Mutations in a nanobody modelled against a PemK/MazF family toxin

A phenylalanine in a proline-containing loop marks this site on a bacterial type II toxin-antitoxin system PemK/MazF family toxin. The binder is a nanobody (VHH), numbered sequentially along its chain. Every structure here is computed, and every statement about binding comes from a prediction, not a measurement.

Target sequence: MTNFNFGDVVLLPFPFTNQTNTKQRPAVIISSQIYNITRPDVVVMAITSKQKQDADPLTLKLKNWEIAGLLKQSCIKPVMATIEKNIIVKKLGHLPPEDLQPLEHLIQKVLGNAN

Starting nanobody: QVQLVESGGGSVQAGGSLRLSCAASGKLSGFLSVGWFRQAPGKEREGVAALSLLFDDTYYADSVKGRFTVSLDNAKNTVYLQMNSLKPEDTALYYCAAATEIFSSSGSSSGDVYWGQGTQVTVSA

Here is the predicted structure of the unmutated complex.
């Protein structure tokens, strides 16, 4: 069973072709340790290199994308999905603390609460 | 869950165009991928084009890149495949598919995959 943690940056498949060396389809793991240990899937948020010109309160621009193993300046989108572990190509890296803290705040903005 | 119904197939001369449609019953919410596959006689089914609903991106097999365009009309809950510059090699039964997981590099998915019945495309020389 592959070990995935909150803040891991993973590579998802590029369909219908061999993976190109210059393209990535990355996502960040946002599910908890207990979720990741006990289930065949993980919860992710999509990562994009597409730049937005407007400030978007539900998009997080990564400060240290290179350290996380990303090829380009990237943002985390407010799109969440459940992904089976066995389709993950590999781990690219892990978000450093400077990006993890804002990610936790982004998750709270996307998910509702009883307030 | 979802039912997919393809239409728009037919016969066309080489160099011609066809537009395939795939109408989905209900919404495609909860799906991560939709795509088009084809199977020629005596061959394995192969992926042609896909939309990733997770990344808002499109993907194409090398054999159709530049000639085919996949798109989604959310209001009509319909996936399209515009096929231009058709070749005899494009002759096949074309299937629409929707998956609850993303498609792998080979075009398979570990989640549930829902298939249409297929629509025949025949391209004469």

That phenylalanine is the target's Phe16, against which the nanobody's Phe37 and Ala50 pack. Each trial mutates the nanobody and is compared with the baseline, the best design so far. Mutations come in groups, so no single one can be assigned the outcome.

Trial 1 changes leucine 32 to histidine in CDR1, and phenylalanine 55 to glutamate and tyrosine 59 to arginine in CDR2. Leu32 packs on target Ala81, Phe55 on target Leu12, Arg25, Pro26 and Ala46, and Tyr59 on target Phe14, Pro15 and Arg25, also hydrogen bonding to that arginine. Predicted affinity falls, and no reliable pose emerges. Placing charges against largely nonpolar surface is a plausible cause.

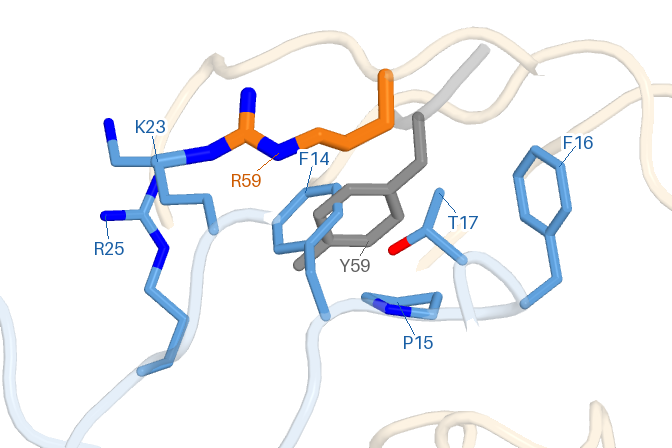
Tyrosine 59 to arginine near target Phe14, Pro15 and Arg25, with the old side chain gray, the new one orange and target residues blue. Only one of the repeated predictions is pictured each time, with dashes for its possible hydrogen bonds; a bond that most other predictions lack is treated as absent in the text.

Trial 2 changes aspartate 57 to serine in CDR2 and serine 104 to tryptophan in CDR3. Asp57 forms salt bridges with target Arg25 and Lys50, while Ser104 grazes target Pro13, Pro15 and Phe16. Predicted affinity is lower, and the binding mode is uncertain. Serine cannot form those salt bridges, and tryptophan may crowd the loop.

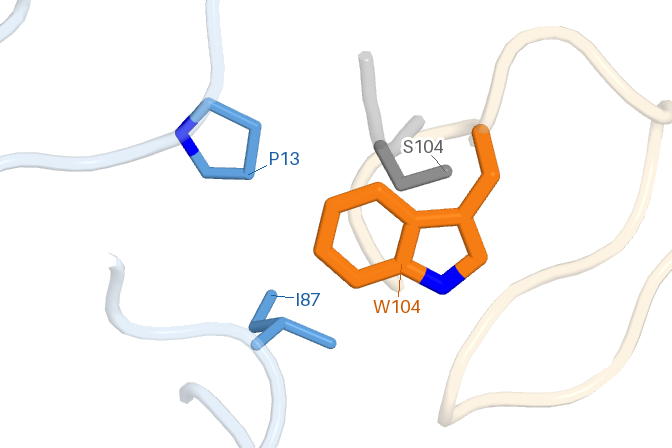
Serine 104 to tryptophan, laid onto the earlier design's pose, near target Pro13 and Ile87.

Trial 3 combines phenylalanine 55 to glutamine, aspartate 57 to tyrosine and serine 104 to alanine. These positions supply the packing around target Ala46, the salt bridges and a light touch on the loop, respectively. Predicted affinity decreases, without a dependable pose. Losing both the ring at 55 and the charge at 57 probably costs CDR2 its grip.

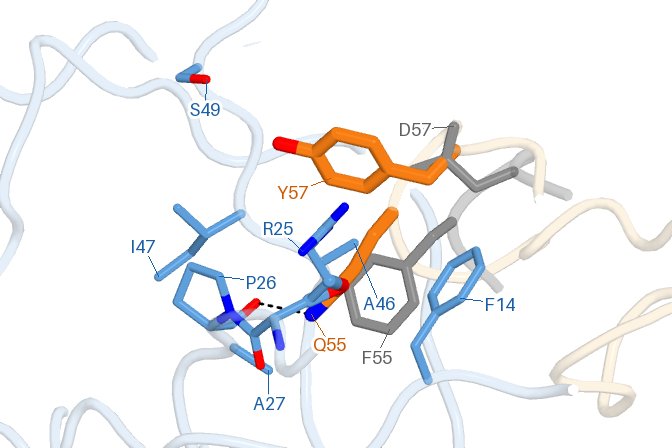
Phenylalanine 55 to glutamine and aspartate 57 to tyrosine, near target Arg25, Pro26 and Ala46.

Trial 4 changes leucine 32 to methionine and, in CDR3, phenylalanine 103 to leucine. The originals rest on target Ala81 and Pro15, respectively. Predicted affinity falls, and the nanobody cannot be placed with confidence. Both replacements remain hydrophobic, so shape may matter: a flat ring stacks well on proline.

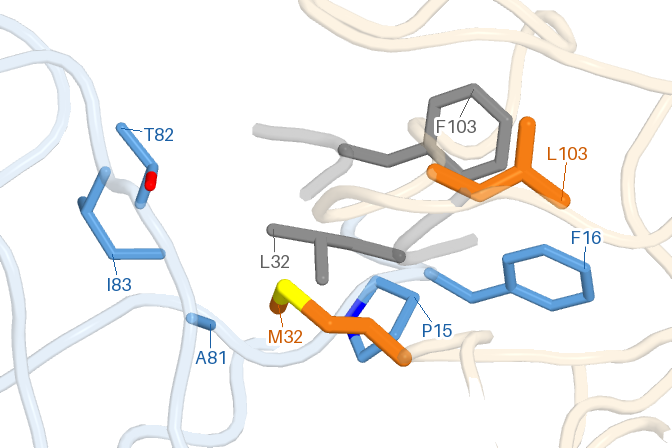
Leucine 32 to methionine and phenylalanine 103 to leucine, near target Pro15, Phe16 and Ala81.

Trial 5 pairs alanine 50 to valine with tyrosine 59 to leucine, both in CDR2. Ala50 touches target Phe16, and Tyr59 lies on target Phe14, Pro15 and Arg25. Predicted affinity is lower, with the pose unresolved. Valine may intrude on the space for the target's Phe16, and the leucine side chain cannot hydrogen bond.

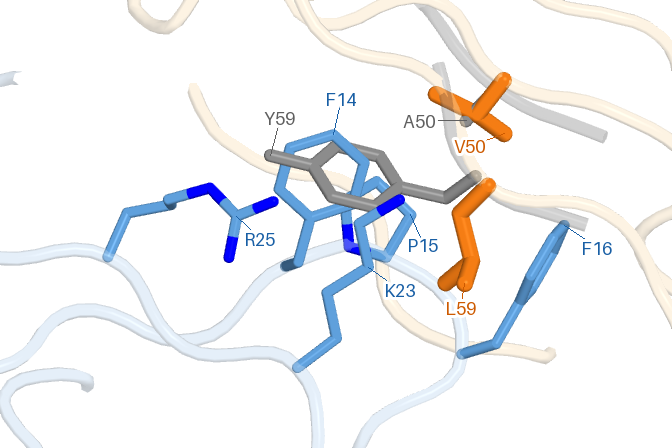
Tyrosine 59 to leucine and alanine 50 to valine, near target Phe14, Pro15 and Phe16.

Trial 6 changes leucine 54 to glycine in CDR2 and serine 105 to glycine in CDR3. Leu54 packs on target Ala46, and Ser105 makes a main-chain hydrogen bond with target Phe16. Predicted affinity decreases, and no trustworthy pose results. Glycine removes the leucine's packing and may loosen both loops.

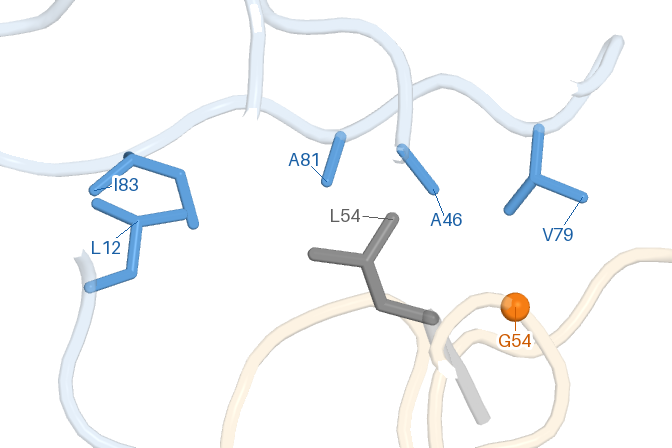
Leucine 54 to glycine, near target Ala46, Val79 and Ala81.

Trial 7 introduces leucine 32 to tyrosine, tyrosine 59 to glutamate and, in CDR3, serine 110 to histidine. The originals contact target Ala81, the patch around target Phe14 and, by a hydrogen bond, target Glu84. Predicted affinity is about the same, so the baseline stays. Tyr32 bonds to the backbone of target Pro13 and packs on target Ile83, Glu59 forms a salt bridge with target Lys23, and His110 packs on target Ile87. These gains may be offset elsewhere, since the nanobody's Ile102 loses packing and its Ser105 loses the main-chain bond.

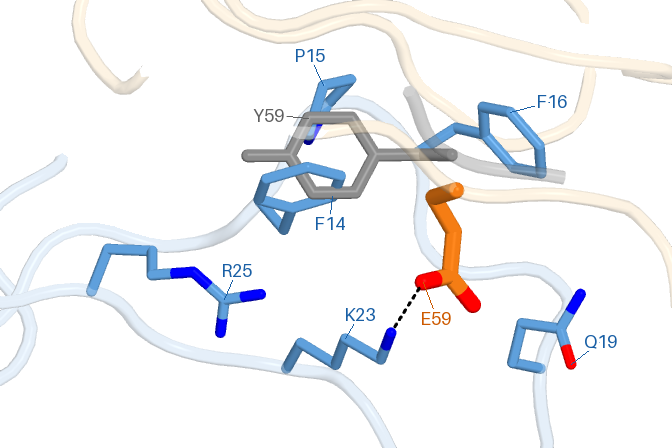
Tyrosine 59 to glutamate, near target Phe14, Phe16 and Lys23.

Trial 8 changes tyrosine 59 to asparagine and, in CDR3, glutamate 101 to glutamine. Tyr59 covers target Phe14, Pro15 and Arg25; Glu101 bonds to the backbone of target Glu84 but sits near its negative side chain. Predicted affinity rises, and both mutations enter the baseline. Asn59 bonds to the backbone of target Pro15, Gln101 bonds to that of target Thr82, and the nanobody's Ser52 and Phe55 now pack on target Phe14. Relief of charge repulsion and a closer fit to the loop may outweigh losses at positions 102 and 105.

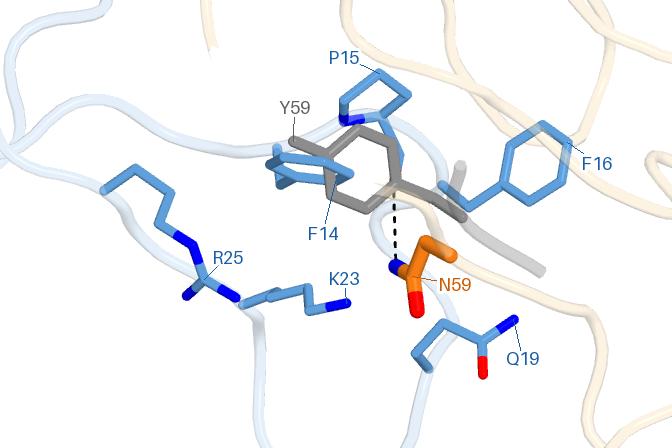
Tyrosine 59 to asparagine, near target Phe14, Pro15 and Lys23.

Trial 9 changes isoleucine 102 to proline and serine 104 to alanine in CDR3. Ile102 packs on target Pro13 and Pro15, and Ser104 only brushes target Phe16. Predicted affinity increases, and this design becomes the baseline. Pro102 packs on target Pro13 and Ile87, while Ala104 stays marginal. Gln101 adds a bond to the backbone of target Glu84, and Leu54 reaches target Val79. Proline may stiffen CDR3 in a suitable shape.

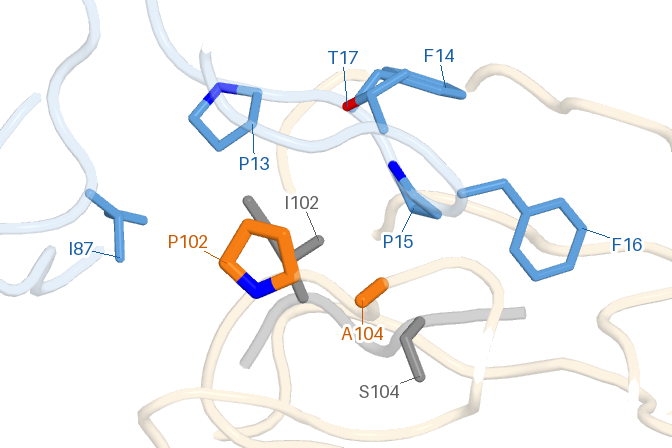
Isoleucine 102 to proline and serine 104 to alanine, near target Pro13, Phe16 and Ile87.

Trial 10 combines phenylalanine 55 to tyrosine, glutamine 101 to aspartate and alanine 104 to serine. Phe55 packs broadly, including on target Leu12 and Phe14, Gln101 bonds to the backbone of target Thr82 and Glu84, and Ala104 skims target Phe16. Predicted affinity falls sharply. The pose shifts, and Tyr55 bonds to the backbone of target Pro26 but leaves target Leu12 and Phe14. Neither Asp101 nor Ser104 holds a steady contact. Aspartate is shorter than glutamine and is probably repelled by target Glu84.

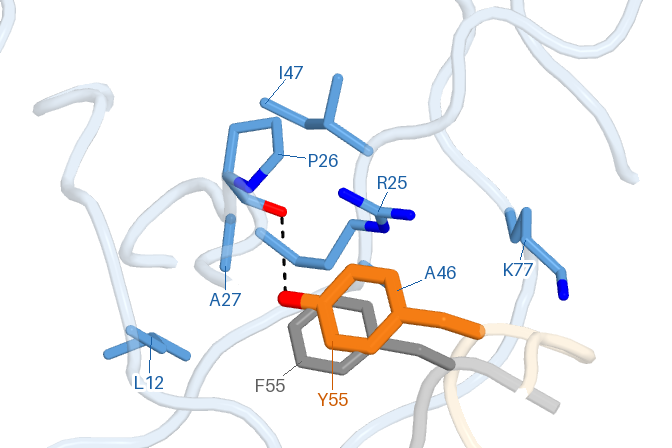
Phenylalanine 55 to tyrosine, near target Leu12, Arg25, Pro26 and Ala46.

Trial 11 changes aspartate 56 to glutamate in CDR2, and serine 108 to arginine and serine 110 to lysine in CDR3. Asp56 scarcely reaches target Lys77, Ser108 has no stable contact, and Ser110 hydrogen bonds to target Glu84. Predicted affinity is higher, and all three mutations are kept. Glu56 forms a salt bridge with target Lys77, apparently helped by its extra length. Lys110 trades the hydrogen bond for packing on target Ile87. Arg108 makes no lasting contact, so its role is unexplained.

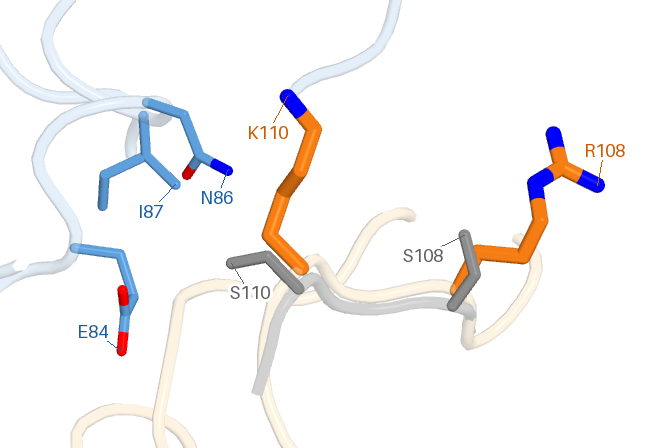
Serine 110 to lysine and serine 108 to arginine, with target Glu84, Asn86 and Ile87.

Trial 12 changes glutamate 56 to glutamine, proline 102 to alanine and serine 105 to histidine. Glu56 pairs with target Lys77, while Pro102 and Ser105 now pack on target Ile87 and Phe16, respectively. Predicted affinity decreases. Gln56 keeps only a hydrogen bond to the lysine, Ala102 moves to target Pro13 and Pro15, and His105 stays on target Phe16. Gln101 loses its bonds to the target backbone. The missing charge pair and a looser CDR3 could both contribute.

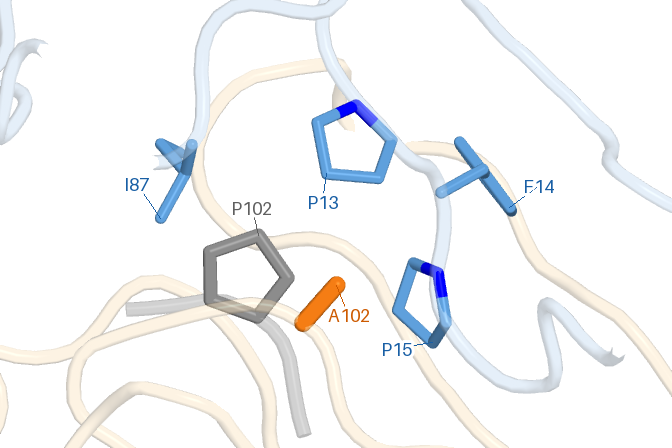
Proline 102 to alanine, near target Pro13, Pro15 and Ile87.

Trial 13 pairs serine 52 to tryptophan with glutamate 56 to aspartate in CDR2. Ser52 lies against target Phe14 and Pro15, and Glu56 bridges to target Lys77. Predicted affinity is much lower. Trp52 spreads across target Leu12 to Pro15, but the nanobody's Phe55 loses target Phe14, suggesting crowding. Asp56 makes a backbone hydrogen bond to target Lys50 and seems too short for the salt bridge.

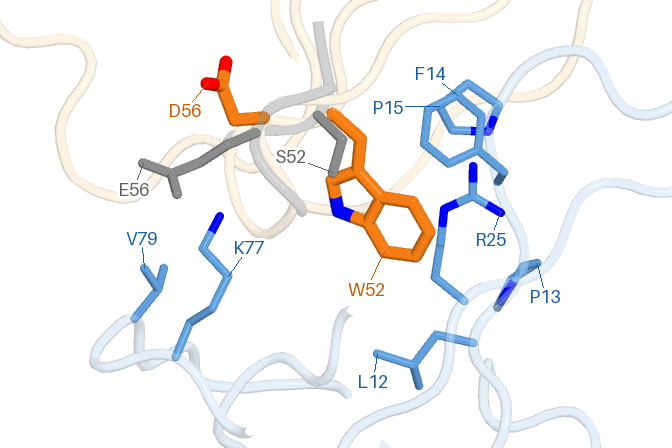
Serine 52 to tryptophan and glutamate 56 to aspartate, near target Phe14, Pro15 and Lys77.

Trial 14 introduces serine 33 to phenylalanine in CDR1, threonine 58 to tryptophan in CDR2 and lysine 110 to arginine. Ser33 grazes target Pro15, Thr58 makes a backbone hydrogen bond to target Lys23, and Lys110 rests on target Ile87. Predicted affinity decreases steeply. Phe33 packs on target Pro15, Trp58 keeps the backbone bond, and Arg110 touches target Asn86 and Ile87. However, Phe103 loses its main-chain bond to target Phe16, and Ser52 and Ser105 lose packing on that loop. Added bulk may be displacing these neighbors.

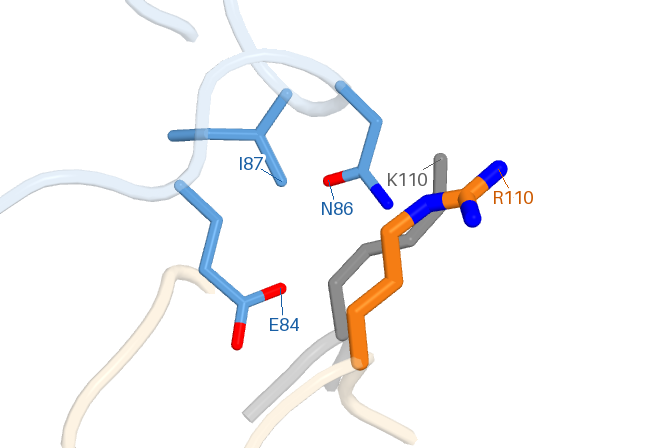
Lysine 110 to arginine, near target Glu84, Asn86 and Ile87.

Trial 15 changes serine 52 to glycine, threonine 58 to isoleucine and phenylalanine 103 to arginine. Ser52 packs on target Phe14 and Pro15, Thr58 bonds to target Lys23, and Phe103 packs on target Pro15 and Phe16, with a main-chain bond to the latter. There is a large fall in predicted affinity. The pose moves, Gly52 and Ile58 lack steady contacts, and Arg103 only skims the loop. Asn59 also loses its bond to target Pro15. A flexible, charged side chain seems a poor substitute for the ring on this nonpolar surface.

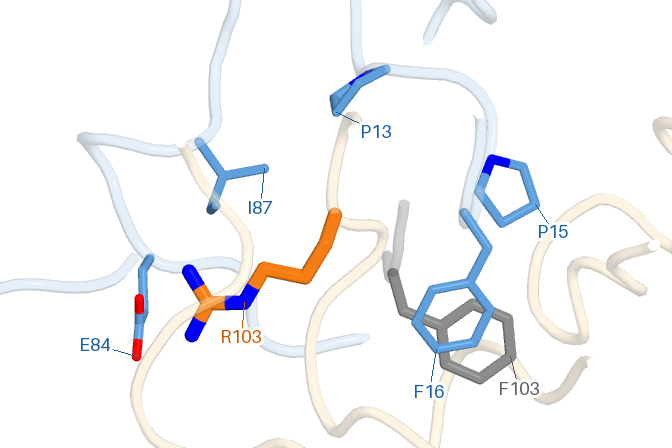
Phenylalanine 103 to arginine, near target Pro13, Pro15 and Phe16.

Trial 16 combines serine 52 to arginine, glutamine 101 to isoleucine and alanine 104 to methionine. Ser52 sits on target Phe14 and Pro15, Gln101 bonds to the backbone of target Thr82 and Glu84, and Ala104 lightly touches target Phe16 and Thr17. Predicted affinity is far lower, and no credible pose is found. Arginine may not fit against the loop, and the isoleucine side chain cannot make glutamine's hydrogen bonds.

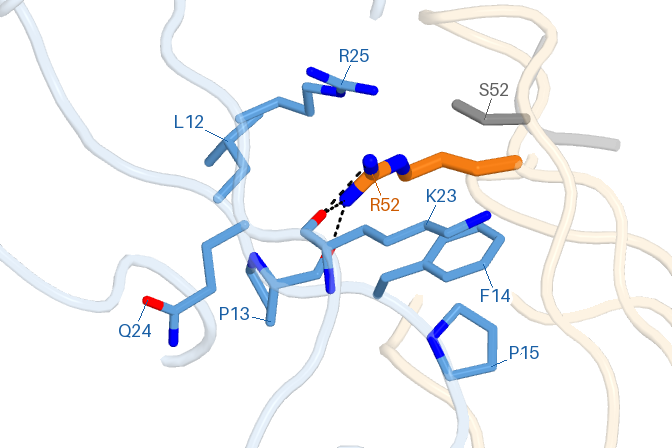
Serine 52 to arginine, near target Phe14, Pro15 and Arg25.

The best design is that of trial 11, which also carries the mutations of trials 8 and 9. Its predicted affinity is much higher than that of the starting nanobody, although the modelled interface is only moderately confident.

Final nanobody: QVQLVESGGGSVQAGGSLRLSCAASGKLSGFLSVGWFRQAPGKEREGVAALSLLFEDTNYADSVKGRFTVSLDNAKNTVYLQMNSLKPEDTALYYCAAATQPFASSGRSKGDVYWGQGTQVTVSA

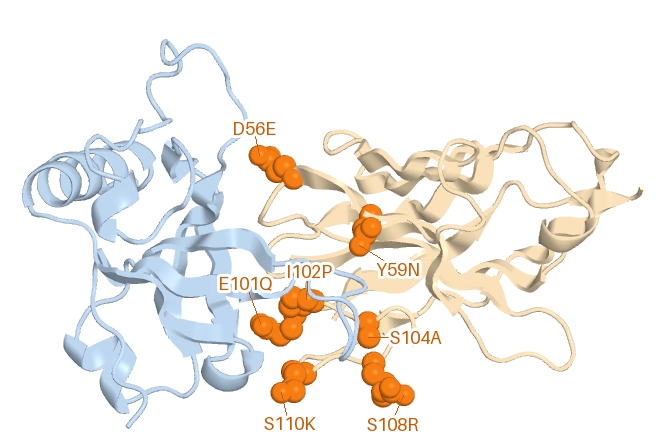
The final complex, with the target pale blue, the nanobody pale orange and side chains that differ from the start as orange spheres.

The predictions favor a close fit around the target's Phe14, Pro15 and Phe16, with aromatic rings at nanobody positions 37 and 103, small alanine and serine at 50 and 52, and asparagine at 59 bonding to the loop backbone. Leu54 and Phe55 cover the nonpolar strand surface around target Ala46, while Glu56 and Asp57 supply negative charges for target Lys77 and Lys50. Near target Glu84, neutral, hydrogen-bonding glutamine is favored at 101, with Pro102 and Lys110 packing on target Ile87. Subject to the caveat that mutations were only tried in groups, the predictions argue against enlarging or removing the side chain at 52, replacing the phenylalanines at 55 and 103, shortening or neutralizing the acid at 56, removing the acid at 57, and placing a negative or purely hydrophobic side chain at 101.